Mutations in a nanobody designed against a CoA-binding domain-containing protein

The target was a CoA-binding domain-containing protein from Bacteroidota.

Target sequence: MKDTTLVMGASENVQRYSNMAIRKLLSHNHKVKAFGIRGGEVEGVTIEKLPVHCDIIDTVTLYLNPTNQKPYYDYILGLKPRRVIFNPGTENSELQNLLKENNISFEEACTLVLLSTNQY

Starting nanobody, numbered sequentially rather than by an antibody scheme: EVQLVESGGGVVQPGGSLRLSCAASGFTLSKVPTYWYRQAAGIERELIASITKRGRAYYVDSVKGRFTISRDNSENTMYLQMNSLRAEDTGLYYCAALILEPDDDWDDGLRQYWGQGTLVTVSS

Predicted structure:
């Protein structure tokens, strides 16, 4: 069964790294769920405007700045992912401390780099 | 104004070495992730190495063990040491930086800046 990745901060704008991440995740045969306040669709993946219940999420990849992460702390913790990836510009020690307290792994990395280097 | 300027490209024999430099201005290299890409004729530009702001390096399989990315923070310069060069390494080499722009939307606001490229030719 392929791992499911939740992209938080997703966008239909092809110039955004969150958009590129969805496309590259799909091309590497990962299942993708997406959340972004503007909504939309990327290669068959619906971008949900509100945080919806997801049964099993292996990885949460963040394309939200620390301020915009704050409303979603409890949501992210409740997903109980194997890991959370903090893409460049999204690093947040407050959420990282919460993740540590809840035994959720995290890393500061670019999702596109991890995919390109086969380290995803 | 953000600028990236590559240098150090040239013609080298197979098995040889080159050191590429990427001089940065308008931002601090150690505060953002930075990258080396290469582009062979007729092929899309491809990532070959990156270094995070914390100093962690990543390499694609084709260059692992032969190339080393590094930076000198006092010179605000990134390097790519290329050893055991092969004909397949021929191409334009670009450095790039991923910089967070002032955010006018909820989106991530990240922008990638590119240098002009430096040509590496590996030939007998």
């Amino acid at each position: 069964m392929k791992d499911t990745t939740l992209v938080m901060g997703a966008s239909e704008n092809v110039q955004r790294y969150s958009n590129m991440a969805i496309r590259k995740l799909l091309s590497h045969n990962h299942k993708v769920k997406a959340f972004g306040i503007r909504g939309g669709e990327v290669e068959g993946v619906t971008i949900e405007k509100l945080p919806v219940h997801c049964d099993i999420i292996d990885t949460v990849t963040l394309y939200l700045n620390p301020t915009n992460q704050k409303p979603y702390y409890d949501y992210i913790l409740g997903l109980k992912p194997r890991r959370v990836i903090f893409n460049p510009g999204t690093e947040n020690s407050e959420l990282q401390n919460l993740l540590k307290e809840n035994n959720i792994s995290f890393e500061e990395a670019c999702t596109l780099v991890l995919l390109s280097t086969n380290q995803y | 104004e953000v600028q990236l300027v590559e240098s150090g490209g040239g013609v080298v024999q197979p098995g040889g070495s080159l050191r590429l430099s990427c001089a940065a201005s308008g931002f601090t290299l150690s505060k953002v992730p930075t990258y080396w890409y290469r582009q062979a004729a007729g092929i899309e530009r491809e990532l070959i190495a990156s270094i995070t702001k914390r100093g962690r390096a990543y390499y694609v399989d084709s260059v692992k063990g032969r190339f080393t990315i590094s930076r000198d923070n006092s010179e605000n310069t990134m390097y790519l040491q290329m050893n055991s060069l092969r004909a397949e390494d021929t191409g334009l080499y670009y450095c790039a930086a991923l910089i967070l722009e002032p955010d006018d939307d909820w989106d991530d606001g990240l922008r990638q800046y590119w240098g002009q490229g430096t040509l590496v030719t590996v030939s007998s």

All structures and outcomes below were computed, not measured, and remain plausible but untested predictions.

The first round gave the binder histidine in place of Lys53 and alanine in place of Trp106, and the modelled interaction got weaker. Lys53, in CDR2, had formed a salt bridge with target Glu91. Trp106, in CDR3, had filled a pocket lined by target Gly9, Phe35, Gly36, Ile37, Leu64 and Asn68. The variant could not be placed reliably, and either the lost charge or the emptied pocket may have been responsible.

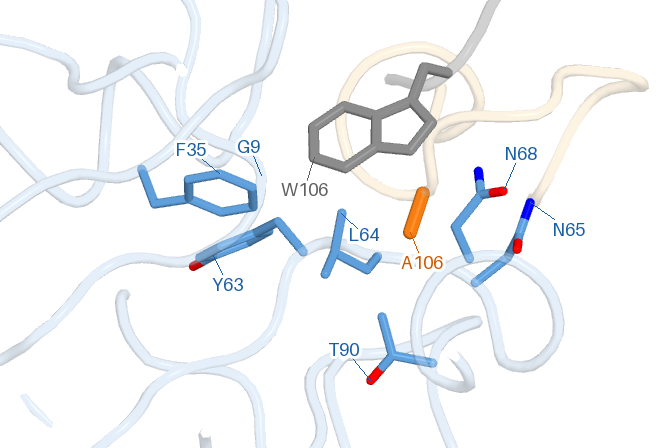
Alanine (orange) in place of Trp106 (gray), overlaid on the earlier pose, with target residues including Phe35, Leu64 and Asn68 in blue. Dashes in these pictures mark polar contacts in a single prediction; the description keeps to bonds found in a majority of the models.

Round two tried asparagine in place of Arg54 and tyrosine in place of Arg111. The modelled interaction became much weaker, with no dependable pose. Arg54 in CDR2 had paired with target Glu108, whereas Arg111 in CDR3 had no stable partner, so the lost salt bridge was a plausible but unproven cause.

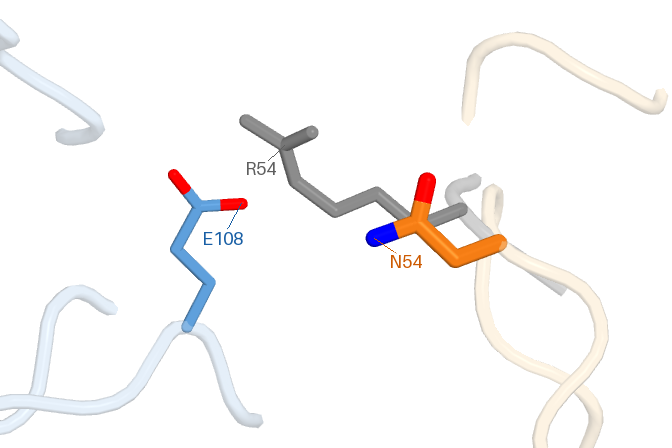
Asparagine in place of Arg54, with target Glu108.

With alanine in place of Pro33 and methionine in place of Leu110, round three left the modelled interaction essentially unchanged. Ala33 in CDR1 still lay against target Pro88, and Met110 in CDR3 kept Pro88 while exchanging target Tyr17 for Gly89. Both positions apparently tolerated another nonpolar side chain, but neither mutation was kept.

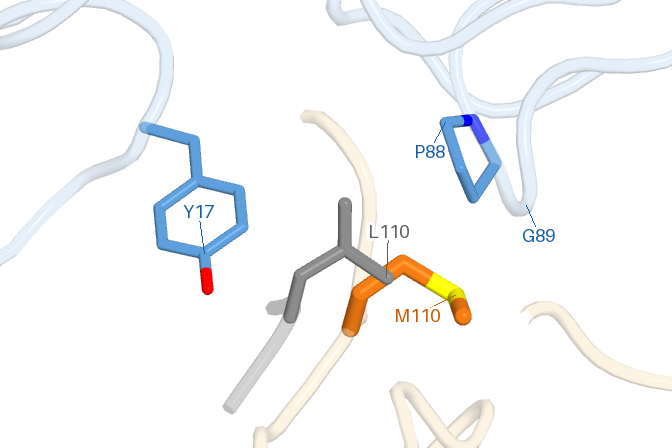
Methionine in place of Leu110, with target Tyr17, Pro88 and Gly89.

Round four tested phenylalanine in place of Trp106, and the modelled interaction stayed about the same. The smaller ring gave up tryptophan's pocket contacts and only grazed the target. Binder Asp105 lost its salt bridge to target Arg38, while binder Tyr58 reached target Thr117. The contacts did not explain why the losses cost so little, and the starting design remained the best design so far.

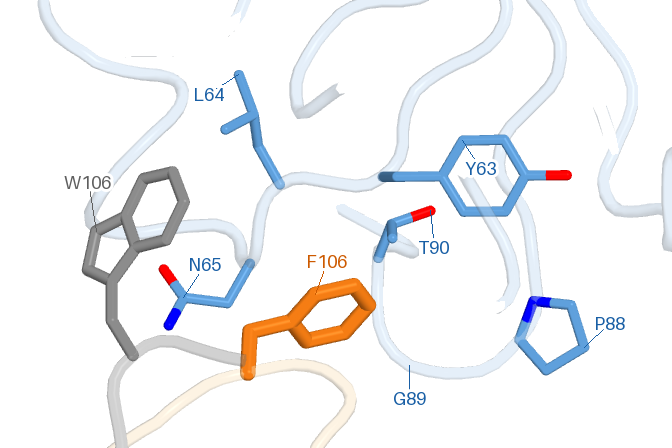
Phenylalanine in place of Trp106, with the earlier binder overlaid on the new pose, near target Tyr63, Leu64 and Asn65.

In round five, asparagine in place of Gly109 made the modelled interaction stronger. This CDR3 glycine had only brushed target Arg16, whereas asparagine rested against it and formed a hydrogen bond, as suits an amide beside arginine. Binder Trp106 also reached target Tyr72, and binder Asp108 hydrogen-bonded to the backbone of target Asn65, suggesting a better-seated loop. This became the best design so far.

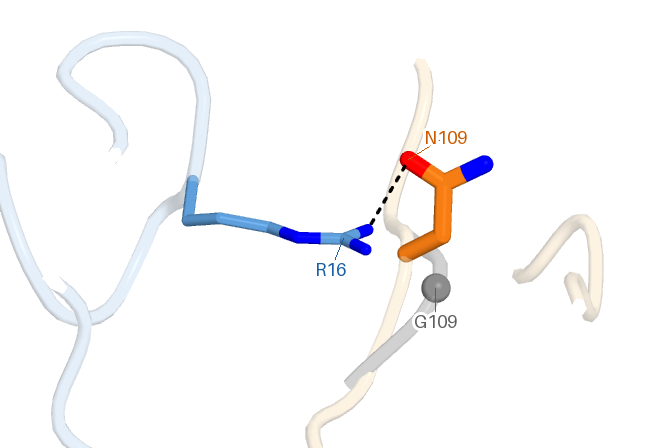
Asparagine in place of Gly109, with target Arg16.

Round six combined glutamate in place of Asp105 with methionine in place of Trp106, which weakened the modelled interaction. Position 105 lost its salt bridges to target Arg16 and Arg38. Methionine retained the backbone hydrogen bond to target Asn68 but not the pocket packing, perhaps because a flexible chain substitutes poorly for a flat ring.

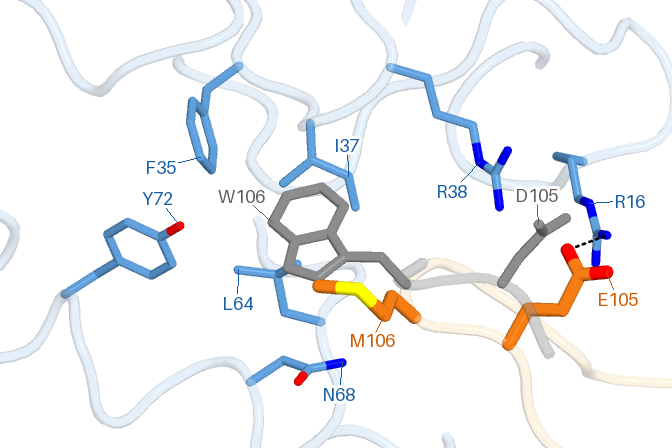
Methionine in place of Trp106 and glutamate in place of Asp105, with target Arg16, Phe35, Arg38 and Asn68.

Round seven introduced valine in place of Pro33 and serine in place of Tyr58. The modelled interaction got far weaker, and the binder's placement was uncertain. Pro33 had touched target Pro88, while Tyr58 in CDR2 had covered target Val113, Leu114 and Gln119. Serine was probably too small for that largely nonpolar patch, although the valine may also have contributed.

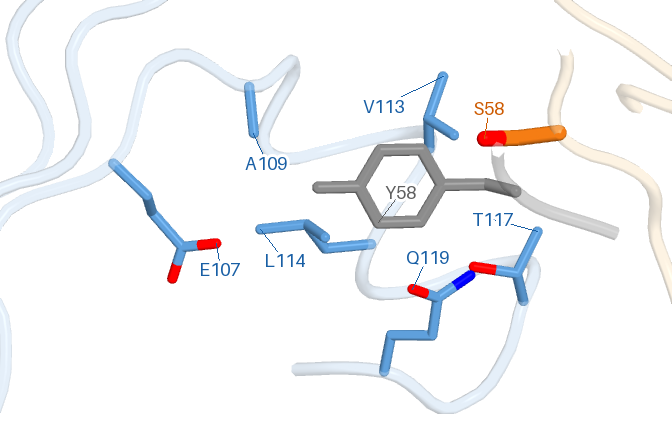
Serine in place of Tyr58, with target Val113, Leu114 and Gln119.

Glutamate in place of Tyr58 and tryptophan in place of Asp105, in round eight, greatly weakened the modelled interaction. No reliable pose emerged. The mutations removed both the ring over target Val113 and Leu114 and an acidic partner of target Arg16 and Arg38, and their effects could not be separated.

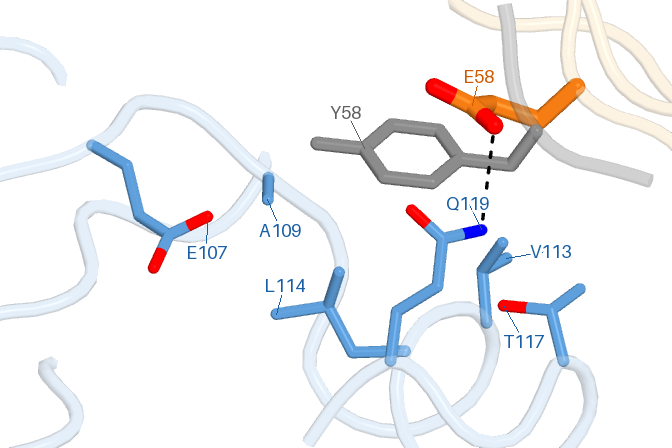
Glutamate in place of Tyr58, with target Glu107, Val113 and Leu114.

Round nine paired phenylalanine in place of Trp106 with valine in place of Asp108, and the modelled interaction became much stronger. This time phenylalanine kept all of tryptophan's pocket contacts. Val108 preserved the backbone hydrogen bonds to target Arg16 and Tyr63 and lay against Tyr63, Asn65 and Thr90, a site that may favor an uncharged side chain. Binder Asp107 gained hydrogen bonds to target Arg16 and Ser18, although some CDR2 packing was lost. Phenylalanine alone had been neutral before Asn109 was present, which pointed to the valine or the combination. Both mutations were carried forward.

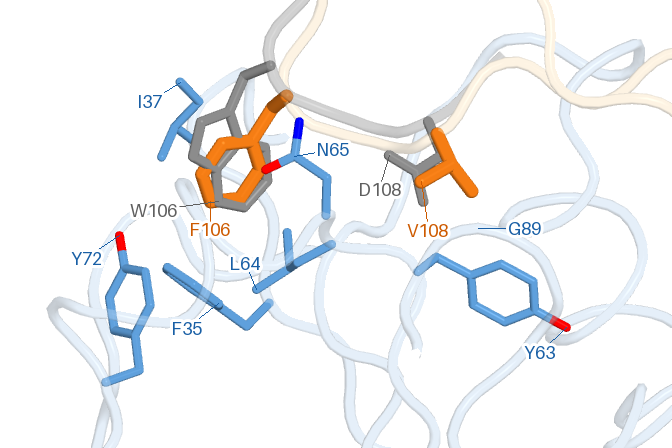
Phenylalanine in place of Trp106 and valine in place of Asp108, with target Phe35, Ile37, Tyr63 and Asn65.

In round ten, glycine in place of Asp105 made no appreciable difference to the modelled interaction and was not kept. The salt bridge to target Arg38 disappeared, while binder Lys53 and Arg54 settled back against target Glu91 and Glu108. The Arg38 bridge therefore seemed dispensable in this design.

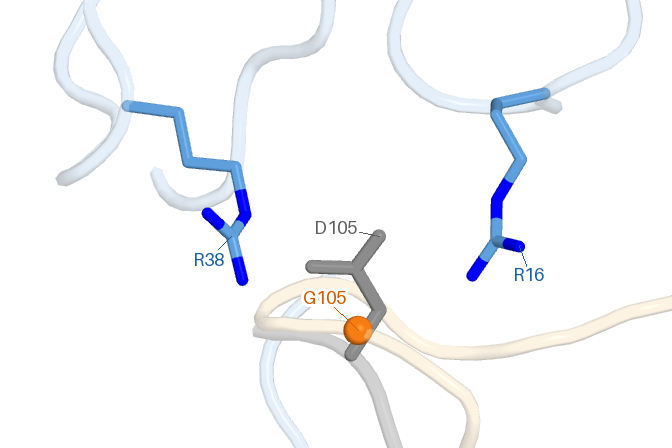
Glycine in place of Asp105, with target Arg16 and Arg38.

Round eleven tried proline in place of Asp107 and aspartate in place of Asn109, giving a much weaker modelled interaction. Asp107 had held target Arg16 through a salt bridge and a backbone hydrogen bond, and had also bonded to target Ser18. Proline, lacking both a charge and a backbone NH, merely rested against Arg16. Binder Phe106 and Val108 lost backbone hydrogen bonds too, so the new salt bridge from Asp109 to Arg16 apparently could not offset a disturbed loop.

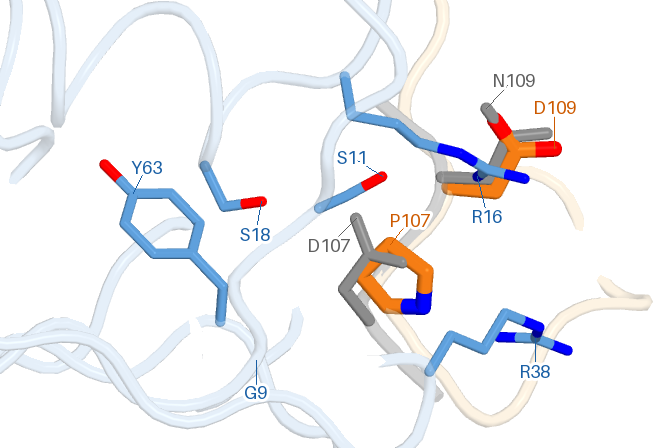
Proline in place of Asp107 and aspartate in place of Asn109, with target Arg16, Ser18 and Tyr63.

With leucine in place of Tyr35 and valine in place of Tyr59, round twelve strengthened the modelled interaction. Local contacts did not explain this: Leu35 in CDR1 largely withdrew from target Val113, and position 59 in CDR2 only skimmed target Thr117 before and after. The effect may have been indirect, since binder Arg56 gained a salt bridge to target Glu107, and binder Lys53 and Arg54 regained their packing. The variant became the best design so far.

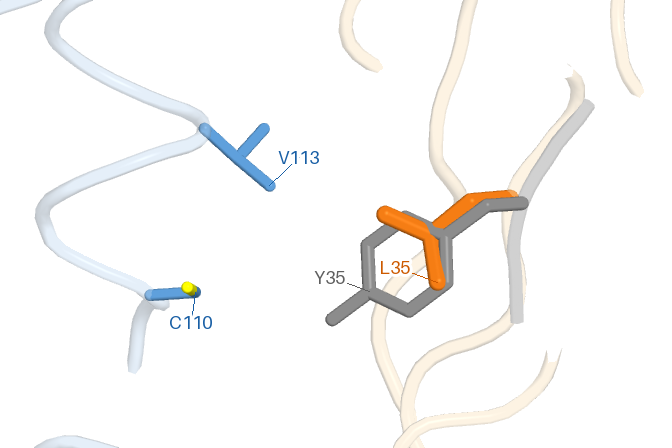
Leucine in place of Tyr35, with target Cys110 and Val113.

Round thirteen tested glutamate in place of Asp105 and valine in place of Leu110. The modelled interaction held about level, and neither was retained. Glu105 kept the salt bridge to target Arg38 but only leaned on Arg16. The shorter Val110 kept target Tyr17 and lost Pro88, a loss perhaps balanced by a hydrogen bond from binder Gln112 to Tyr17.

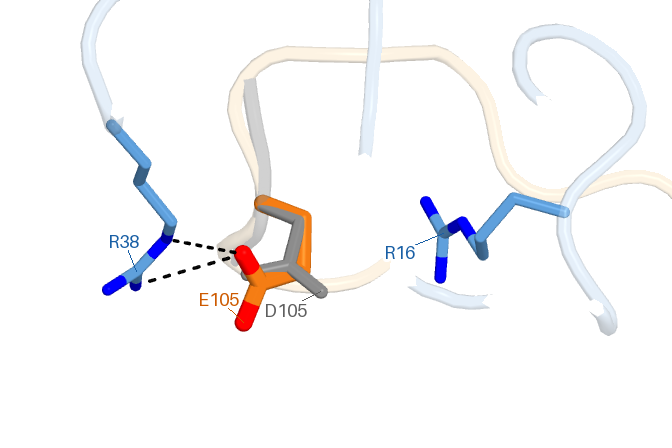
Glutamate in place of Asp105, with target Arg16 and Arg38.

Tyrosine in place of Val59 and valine in place of Leu98, in round fourteen, left the modelled interaction much as it was. The restored tyrosine remained peripheral, while Val98 in CDR3 touched target Tyr17 but no longer Pro88. This hinted that valine at 59 was not essential, although the best design so far stayed the same.

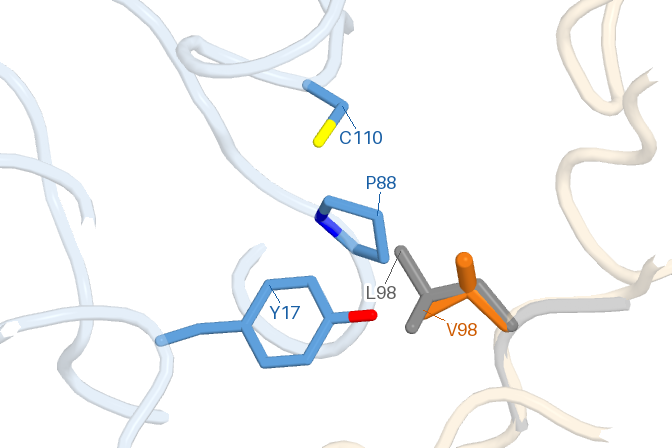
Valine in place of Leu98, with target Tyr17, Pro88 and Cys110.

Round fifteen introduced tryptophan in place of Ser50 and glutamine in place of Leu98, and the modelled interaction got far weaker. Trp50 in CDR2 extended beyond target Val113 to Thr117 and Gln119, while Gln98 left target Tyr17 and Pro88 for Cys110. Binder Lys53 and Arg56 lost their salt bridges. The added bulk may have displaced CDR2, or the polar glutamine may have suited the nonpolar patch poorly.

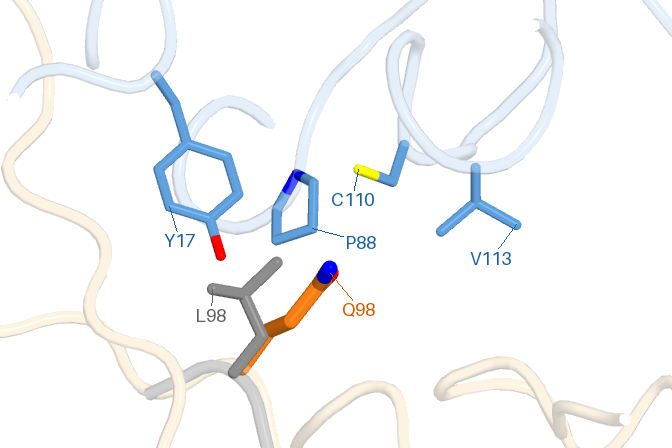
Glutamine in place of Leu98, with target Tyr17, Pro88 and Cys110.

In round sixteen, glutamate in place of Tyr58 and isoleucine in place of Val59 made the modelled interaction weaker. Glu58 hydrogen-bonded to target Gln119 but lost Leu114, and binder Ser50 came off target Val113. Because Ile59 stayed at the margin, losing the aromatic ring was the likelier cause.

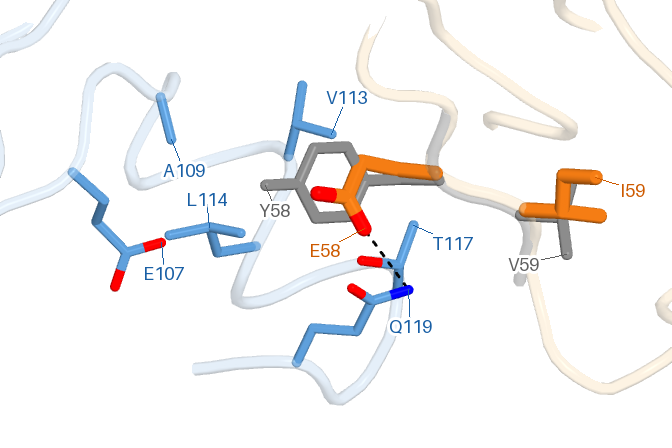
Glutamate in place of Tyr58 and isoleucine in place of Val59, with target Val113, Leu114, Thr117 and Gln119.

The best design overall came from round twelve and carried Leu35, Val59, Phe106, Val108 and Asn109. Its modelled interaction was much stronger than that of the starting design, and its interface was predicted with confidence.

Final sequence: EVQLVESGGGVVQPGGSLRLSCAASGFTLSKVPTLWYRQAAGIERELIASITKRGRAYVVDSVKGRFTISRDNSENTMYLQMNSLRAEDTGLYYCAALILEPDDDFDVNLRQYWGQGTLVTVSS

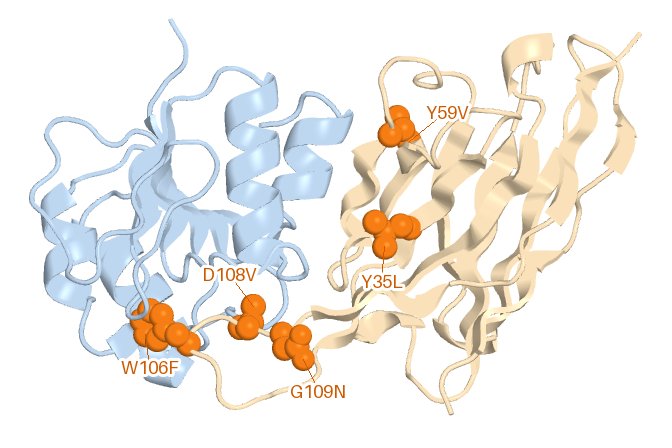
The final complex, with the target in pale blue, the binder in pale orange and the mutated side chains as orange spheres.

Overall, the predictions favored a binder anchored by CDR3: an aromatic ring at 106 in the pocket around target Phe35 and Leu64, aspartate at 107 and asparagine at 109 engaging target Arg16, and valine at 108 against target Tyr63. They also favored nonpolar side chains at binder positions 33, 98 and 110 over target Tyr17 and Pro88, tyrosine at 58 over target Val113 and Leu114, and basic residues at 53, 54 and 56 facing target Glu91, Glu108 and Glu107. Binder positions 59 and 105 appeared more permissive. The changes to avoid, each seen only alongside another mutation, were a nonaromatic residue at 58 or 106, loss of positive charge at 53 or 54, proline at 107, bulk at 50 and a polar side chain at 98.